The site on this bacterial mRNA interferase posed a problem of mixed chemistry: hydrophobic helix faces lay beside acidic and basic side chains and exposed backbone, and a nanobody had to cover the former without leaving the latter buried and unpaired.

The target sequence was: MELNRGDIVIVNLYPKKGDEVGKIRPAVIISGNDENSILDTVILLPFSTDLLDDMFPYRLRIEKRDNLKENSDILINQIRTLSKTRIKEKIAKLSNEEYDLVIQALCKNFQ

The starting nanobody was: QVQLQESGGGLVQPGGSLRLSCAASGFTSSIAFMYWVRQAPGEGREWVSVIAWFGGITYYADSVKGRFTIARDNVKNTLYLLMDSLKSDDTAVYYCAALEVGIEGGVNKVHWGQGTQVTVSS

Folding the sequences together gives this model.
Amino acid sequence: MELNRGDIVIVNLYPKKGDEVGKIRPAVIISGNDENSILDTVILLPFSTDLLDDMFPYRLRIEKRDNLKENSDILINQIRTLSKTRIKEKIAKLSNEEYDLVIQALCKNFQ
Amino acid sequence: QVQLQESGGGLVQPGGSLRLSCAASGFTSSIAFMYWVRQAPGEGREWVSVIAWFGGITYYADSVKGRFTIARDNVKNTLYLLMDSLKSDDTAVYYCAALEVGIEGGVNKVHWGQGTQVTVSS
Repeated sequence: MELNRGDIVIVNLYPKKGDEVGKIRPAVIISGNDENSILDTVILLPFSTDLLDDMFPYRLRIEKRDNLKENSDILINQIRTLSKTRIKEKIAKLSNEEYDLVIQALCKNFQ
Repeated sequence: QVQLQESGGGLVQPGGSLRLSCAASGFTSSIAFMYWVRQAPGEGREWVSVIAWFGGITYYADSVKGRFTIARDNVKNTLYLLMDSLKSDDTAVYYCAALEVGIEGGVNKVHWGQGTQVTVSS
């Protein structure tokens, strides 16, 4: 599976135990395309459907689109590095403008 | 341990140029971004430019877009900021920073340099 920056994906946050399905959440890939092709890991931000208004730069609201079925908050302060094997499928994509806002929010959080 | 050391600051006239360098050591594969932040006297910190690790994808604050260029030499582990068309309101201490992102829920860390002074004055 080719993973590009701004791809919205379904991720398994916890490994399976026997027959059990792990915890599944939407997340956005923020690592660059070259990193994503070379490394065993990607860098991503998880989503929440428990929406909180006026939380920039800790959260960034995005509208539902494609197979992302609910409006969501991107949890900027929960940046993670995960194995690519945790990625189930691509479901949507950020616009370039939305991706730029994510980077701006990250910079504000870690300045 | 990640260590960052800036250099290349100084006094320059308006319209002039400077190149800042940030020598890095102790880097791990968990570094997601490197960036420059500046702080003018009596002001808060302002991010200036960021580069994603690998791939060279860059972003700039609107105040410096078109005038500043961020670059990284992966072999030397050195971050650069090329500043052209400098203005008096670019006067600040410039800090190099690196964001380390924890693997699988590990702790995120920002590593800071000590800063280098840039003064733009006639």

Residues were numbered sequentially along each chain, not by an antibody scheme. All structures and changes in binding were computed by a model, and none was measured. Each candidate was compared with the template, the best design up to that point.

The first replacement, I103F, altered a CDR3 isoleucine that lay against target Thr81. By the model, binding was about as likely as before. The phenylalanine also reached target Leu82, apparently to little effect.

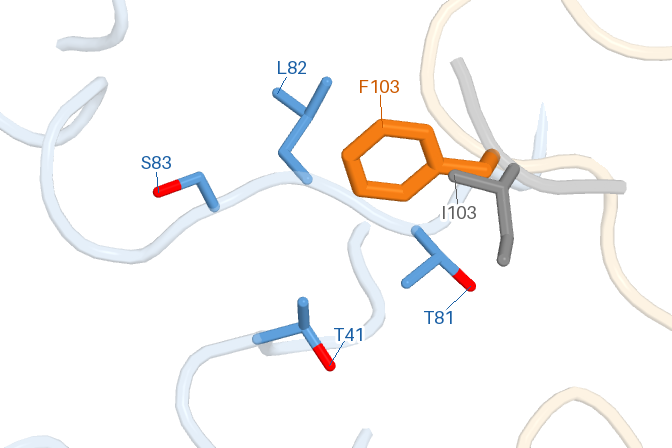
I103F is shown with target Thr81 and Leu82, with the old side chain gray, the new one orange and target residues blue. In every panel, a dashed line is a polar contact in that particular model; some don't hold up in repeat predictions, and the text doesn't count them.

In CDR2, Y59I removed a tyrosine resting on Tyr99, Asp100 and Ile103 of a target helix. The predicted chance of binding hardly moved. Isoleucine kept the latter two contacts while binder Ile57 took up Tyr99, perhaps compensating.

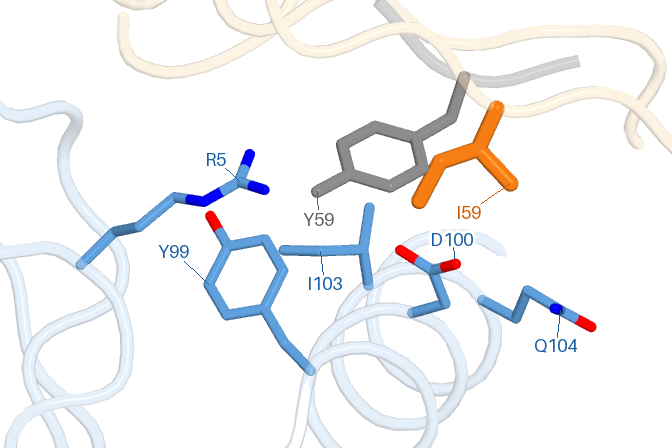
Y59I is shown with target Tyr99, Asp100 and Ile103.

Y59R changed the same tyrosine, alongside V110L at a CDR3 valine touching target Phe110. The model judged this candidate less likely to bind. It could not be placed reliably, and neither replacement could be blamed alone.

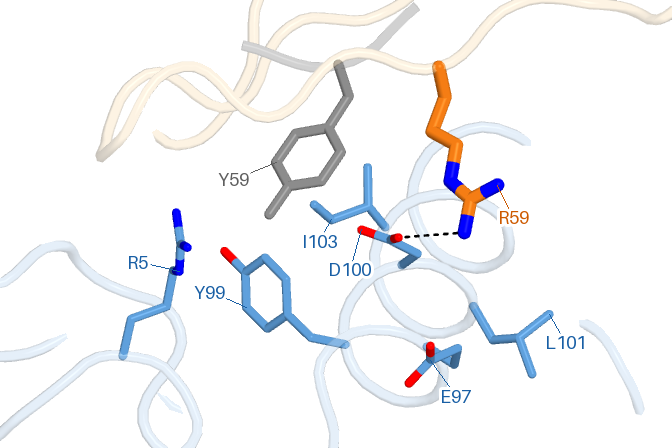
Y59R appears beside target Arg5, Tyr99, Asp100 and Ile103.

E104D shortened a CDR3 glutamate that paired its backbone with target Thr81, touched Leu82 and formed a salt bridge with Arg86. The prediction was essentially unchanged. Aspartate lost Leu82 but kept both polar interactions, suggesting that these mattered more than length.

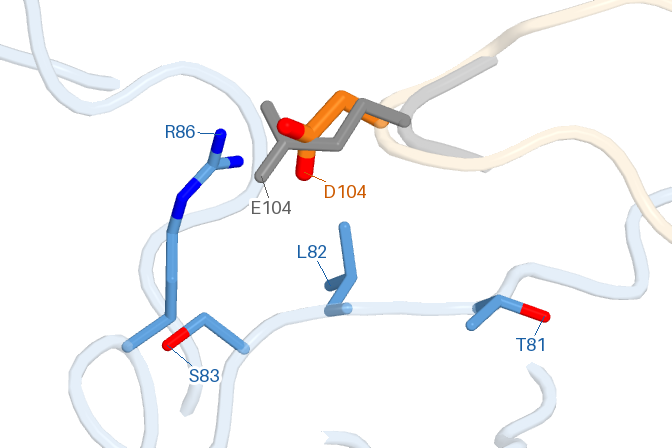
E104D is shown with target Thr81, Leu82 and Arg86.

Another candidate combined Y59K, at the tyrosine on the target helix, with N108G, at a CDR3 asparagine grazing target Asn77, Ile79 and Phe110. It was far less likely to bind, by the model. No dependable arrangement emerged, so contacts could not explain the loss.

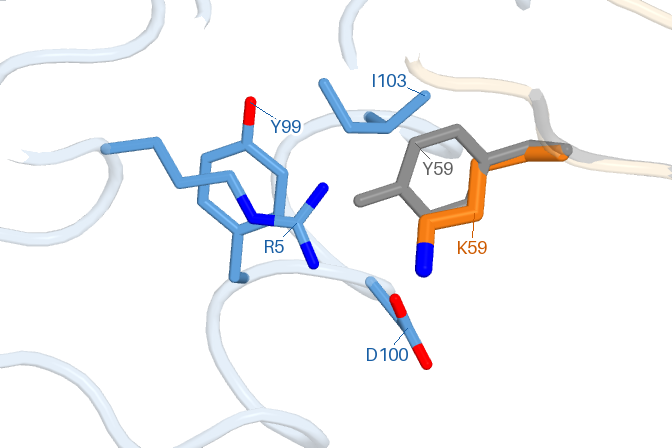
Y59K, laid onto the template's pose, is shown with target Arg5, Tyr99, Asp100 and Ile103.

Y35W enlarged a CDR1 tyrosine hydrogen-bonded to the backbone of target Phe110. Modelled binding remained about as likely. Tryptophan preserved the bond and also leaned on Phe110, so either aromatic donor seemed adequate.

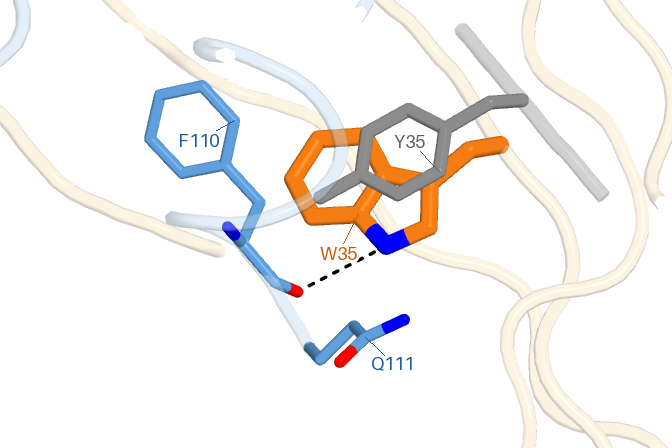
Y35W appears beside target Phe110 and Gln111.

E104I put a hydrocarbon side chain in place of the glutamate that met target Thr81, Leu82 and Arg86. Binding became less likely in the model. The resulting geometry was uncertain, but the tolerance of aspartate suggested that Arg86 needed a carboxylate partner.

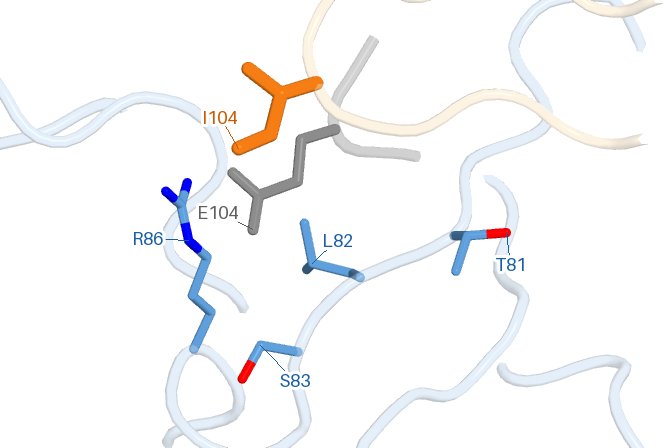
E104I is shown with target Thr81, Leu82 and Arg86.

Y59K was then made alone, replacing the ring on target Tyr99, Asp100 and Ile103. The model found it less likely to bind and settled on no trustworthy placement. Since isoleucine had been tolerated, a flexible cation probably suited this partly hydrophobic patch poorly. The larger loss in the earlier pair implied an additional cost from N108G.

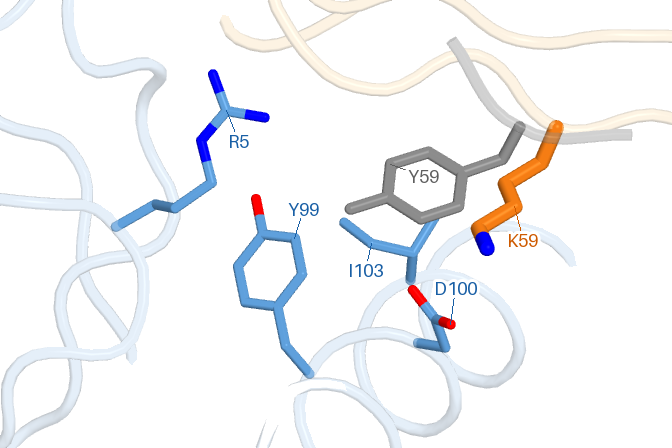
Y59K appears with target Arg5, Tyr99, Asp100 and Ile103.

I57Q introduced an amide where a CDR2 isoleucine touched target Arg5. The computed likelihood of binding held level. Glutamine added a hydrogen bond to Arg5, which may only have repaid the cost of shedding water.

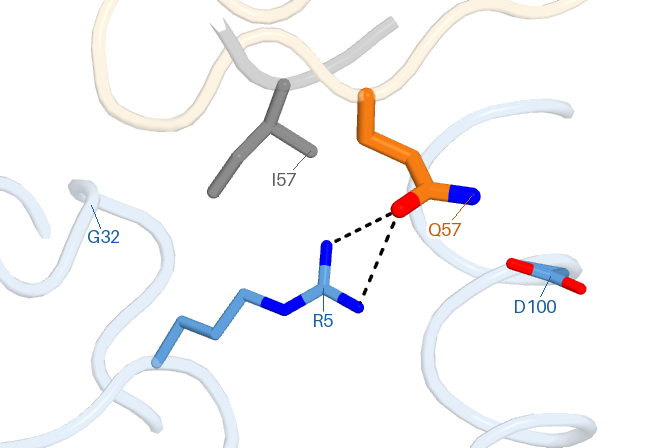
I57Q is shown with target Arg5, Gly32 and Asp100.

I103Y returned to the binder isoleucine on target Thr81. This candidate was about as likely to bind as the template, by the model. Tyrosine extended to target Thr41 and Leu82, but as with phenylalanine, wider coverage seemed to add little.

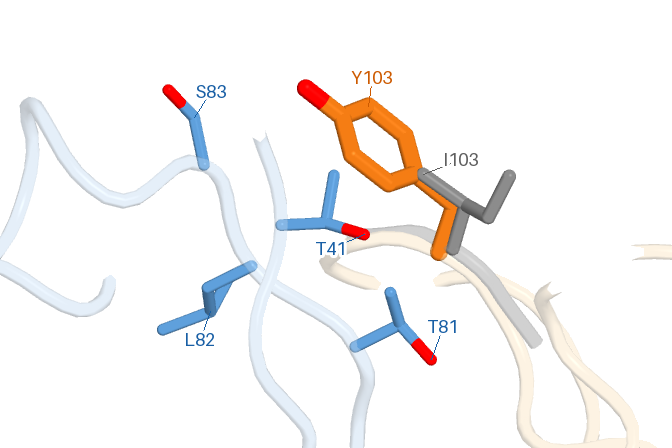
I103Y appears beside target Thr41, Thr81 and Leu82.

G55N and I57D together changed a CDR2 glycine with no consistent target contact and the isoleucine on target Arg5. The model saw little difference. Asn55 met target Gly32 and Asp57 formed a salt bridge with Arg5, though the pair could not reveal their separate effects.

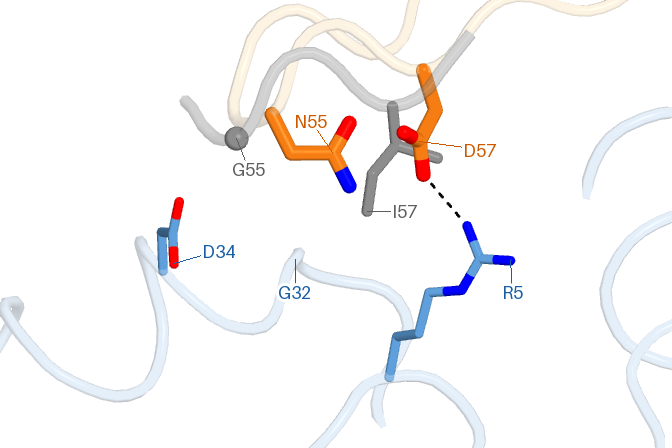
G55N and I57D are shown with target Arg5, Gly32 and Asp34.

I57D alone replaced the isoleucine beside target Arg5, leaving binder Gly55 intact. The candidate was more likely to bind, by the model, and became the template. Asp57 again bridged to Arg5, and since glutamine had made no difference, charge pairing was the probable cause. Elsewhere, binder Phe54 gained target Ile38, while binder Tyr59 lost target Asp100. G55N had apparently masked the benefit.

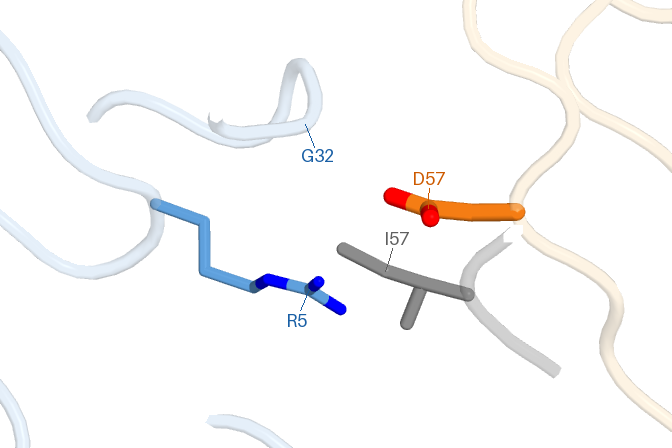
I57D appears beside target Arg5 and Gly32.

On this template, G55N changed the glycine, now just brushing target Glu35, and V107P changed a CDR3 valine with no regular target partner. Predicted binding became far less likely. Asn55 touched target Gly32, Pro107 made no lasting contact, and binder Phe54 exchanged target Ile38 and Leu39 for Ile30 and Ser31. That shift or a proline constraint on CDR3 could have been responsible.

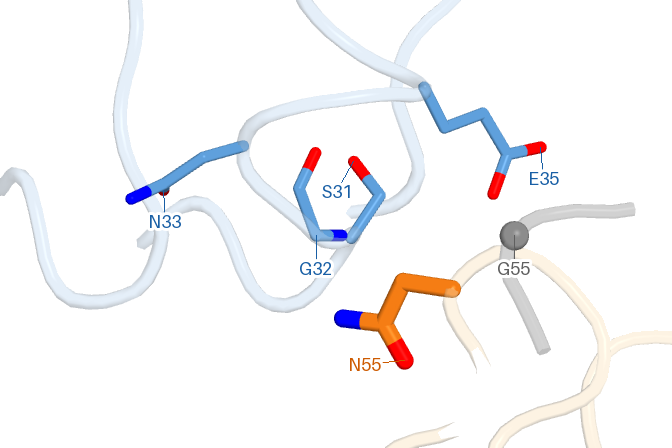
G55N is shown with target Ser31, Gly32, Asn33 and Glu35.

F33I and Y59T removed two rings, the CDR1 phenylalanine on target Ile30 and Leu106 and the tyrosine on target Ile103. The model rated the pair less likely to bind. The nanobody shifted, with Ile33 against target Leu106 and Cys107 and Thr59 scarcely reaching the helix. The smaller side chains may together have filled the interface less well.

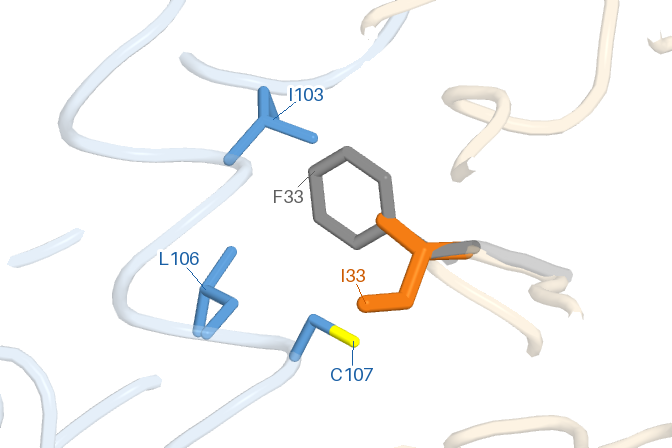
F33I is shown with target Ile103, Leu106 and Cys107, with the old binder laid onto the new pose.

V50Y and D57Y replaced the CDR2 valine on target Cys107 and the aspartate paired with target Arg5. Binding was far less likely, according to the model. Both tyrosines reached target Ile103, and Tyr57 hydrogen-bonded to target Asp100, but the salt bridge was gone and the nanobody had moved. Lost charge pairing and crowding plausibly outweighed the new contacts.

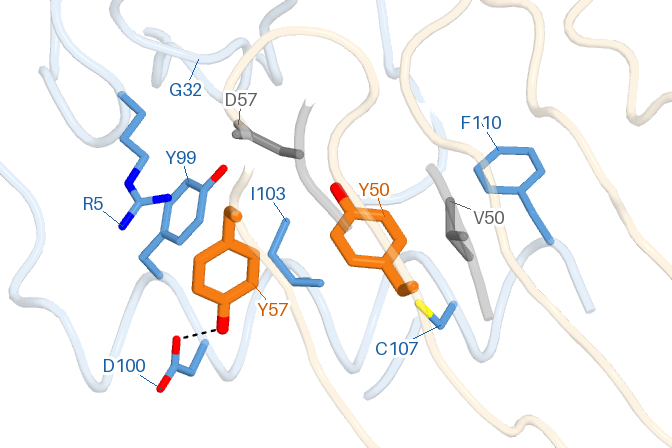
D57Y and V50Y appear with target Arg5, Asp100, Ile103 and Cys107.

G55D placed an acid at the glycine that lightly touched target Glu35. By the model, this candidate was far more likely to bind, and it became the template, retaining Asp57. Asp55 lay against target Gly32 and Asp34 and hydrogen-bonded to the backbone of Asn33, Asp34 and Glu35. Backbone NH groups at the start of a helix lack their usual partners, and a carboxylate can cap them. This probably outweighed repulsion from the two nearby target acids, and neutral asparagine had made no such bonds.

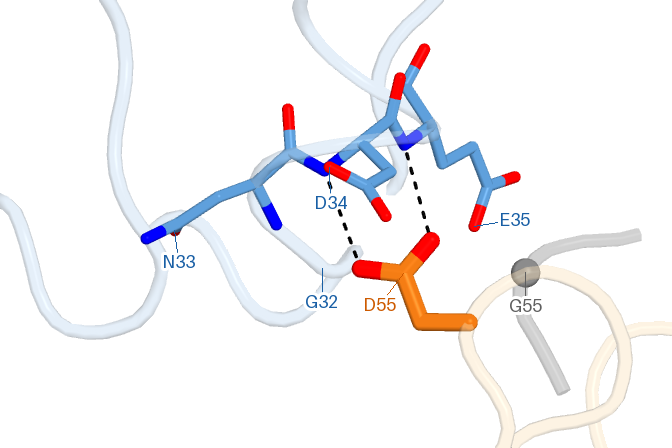
G55D is shown with target Gly32, Asn33, Asp34 and Glu35.

Y59D put an acid in place of the tyrosine, which now hydrogen-bonded to target Arg5 and covered Tyr99 and Ile103. The computed chance of binding fell sharply. Of those partners, aspartate kept only Ile103, and it sat near target Asp100, probably incurring repulsion without backbone bonds to offset it.

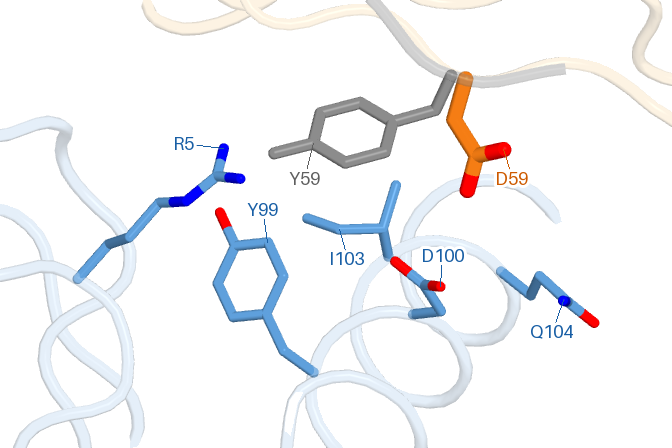
Y59D appears beside target Arg5, Tyr99, Asp100 and Ile103.

In CDR3, V101I enlarged a valine on target Ile79 and Arg80, while G105I replaced a glycine lacking a stable contact. The model left the likelihood of binding about the same. Ile101 kept the valine's partners and Ile105 found none. Added packing elsewhere may have balanced the loss of hydrogen bonds to the target backbone at Ile79, Thr81 and Ser83.

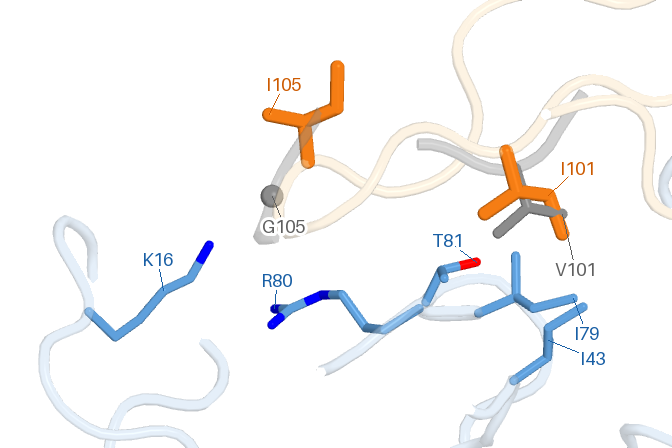
V101I and G105I are shown with target Ile79, Arg80 and Thr81.

A32K and A52Q lengthened two alanines, one in CDR1 that skimmed target Ile43 and one in CDR2 with no persistent contact. The pair was more likely to bind, by the model, and was retained. Lys32 lay along Ile43 and formed a salt bridge with target Glu35, while Gln52 hydrogen-bonded to target Tyr99 and the backbone of Ile30. Both reached polar groups that alanine could not, although neither was tested alone.

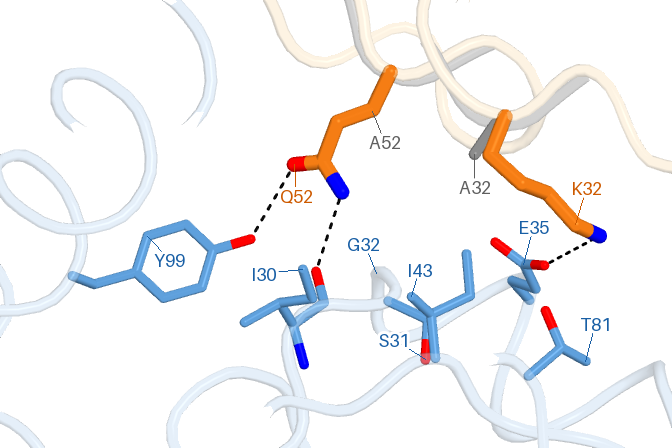
A52Q and A32K appear with target Ile30, Glu35, Ile43 and Tyr99.

The best design thus carried A32K, A52Q, G55D and I57D. Its interface was predicted with confidence, and by the model it was far more likely to bind than the start.

Its sequence was: QVQLQESGGGLVQPGGSLRLSCAASGFTSSIKFMYWVRQAPGEGREWVSVIQWFDGDTYYADSVKGRFTIARDNVKNTLYLLMDSLKSDDTAVYYCAALEVGIEGGVNKVHWGQGTQVTVSS

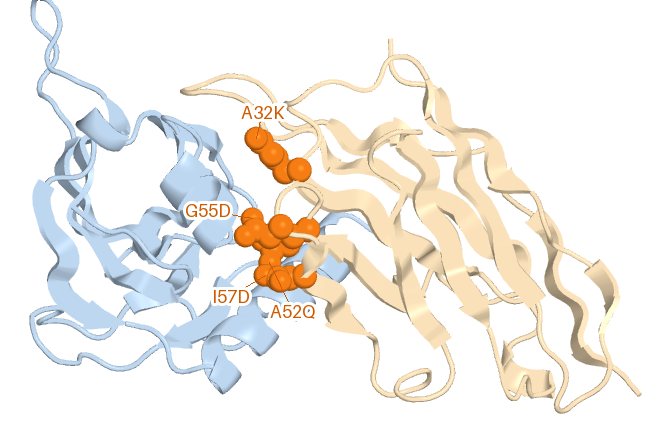
The final complex is shown with the target pale blue, the binder pale orange and side chains differing from the start as orange spheres.

Overall, the predictions favored precisely placed polar groups around a hydrophobic centre. They called for aspartate at binder position 55 to cap the helix beginning at target Asn33, aspartate at 57 opposite target Arg5, and either acid at 104 opposite target Arg86, with binder Lys32 and Gln52 favored as a pair. In the modelled centre, binder Phe33, Trp47, Val50, Leu99 and Val110 covered target Leu106, Cys107 and Phe110, while nearby the CDR3 backbone paired with target Thr81. Binder position 59 was best left as tyrosine or a hydrophobic residue such as isoleucine, and extra bulk at 35 or 103 brought no predicted gain. The model disfavored charge at 59, loss of the acid at 104, shrinking 33 and 59 together, tyrosines at both 50 and 57, and G55N combined with V107P.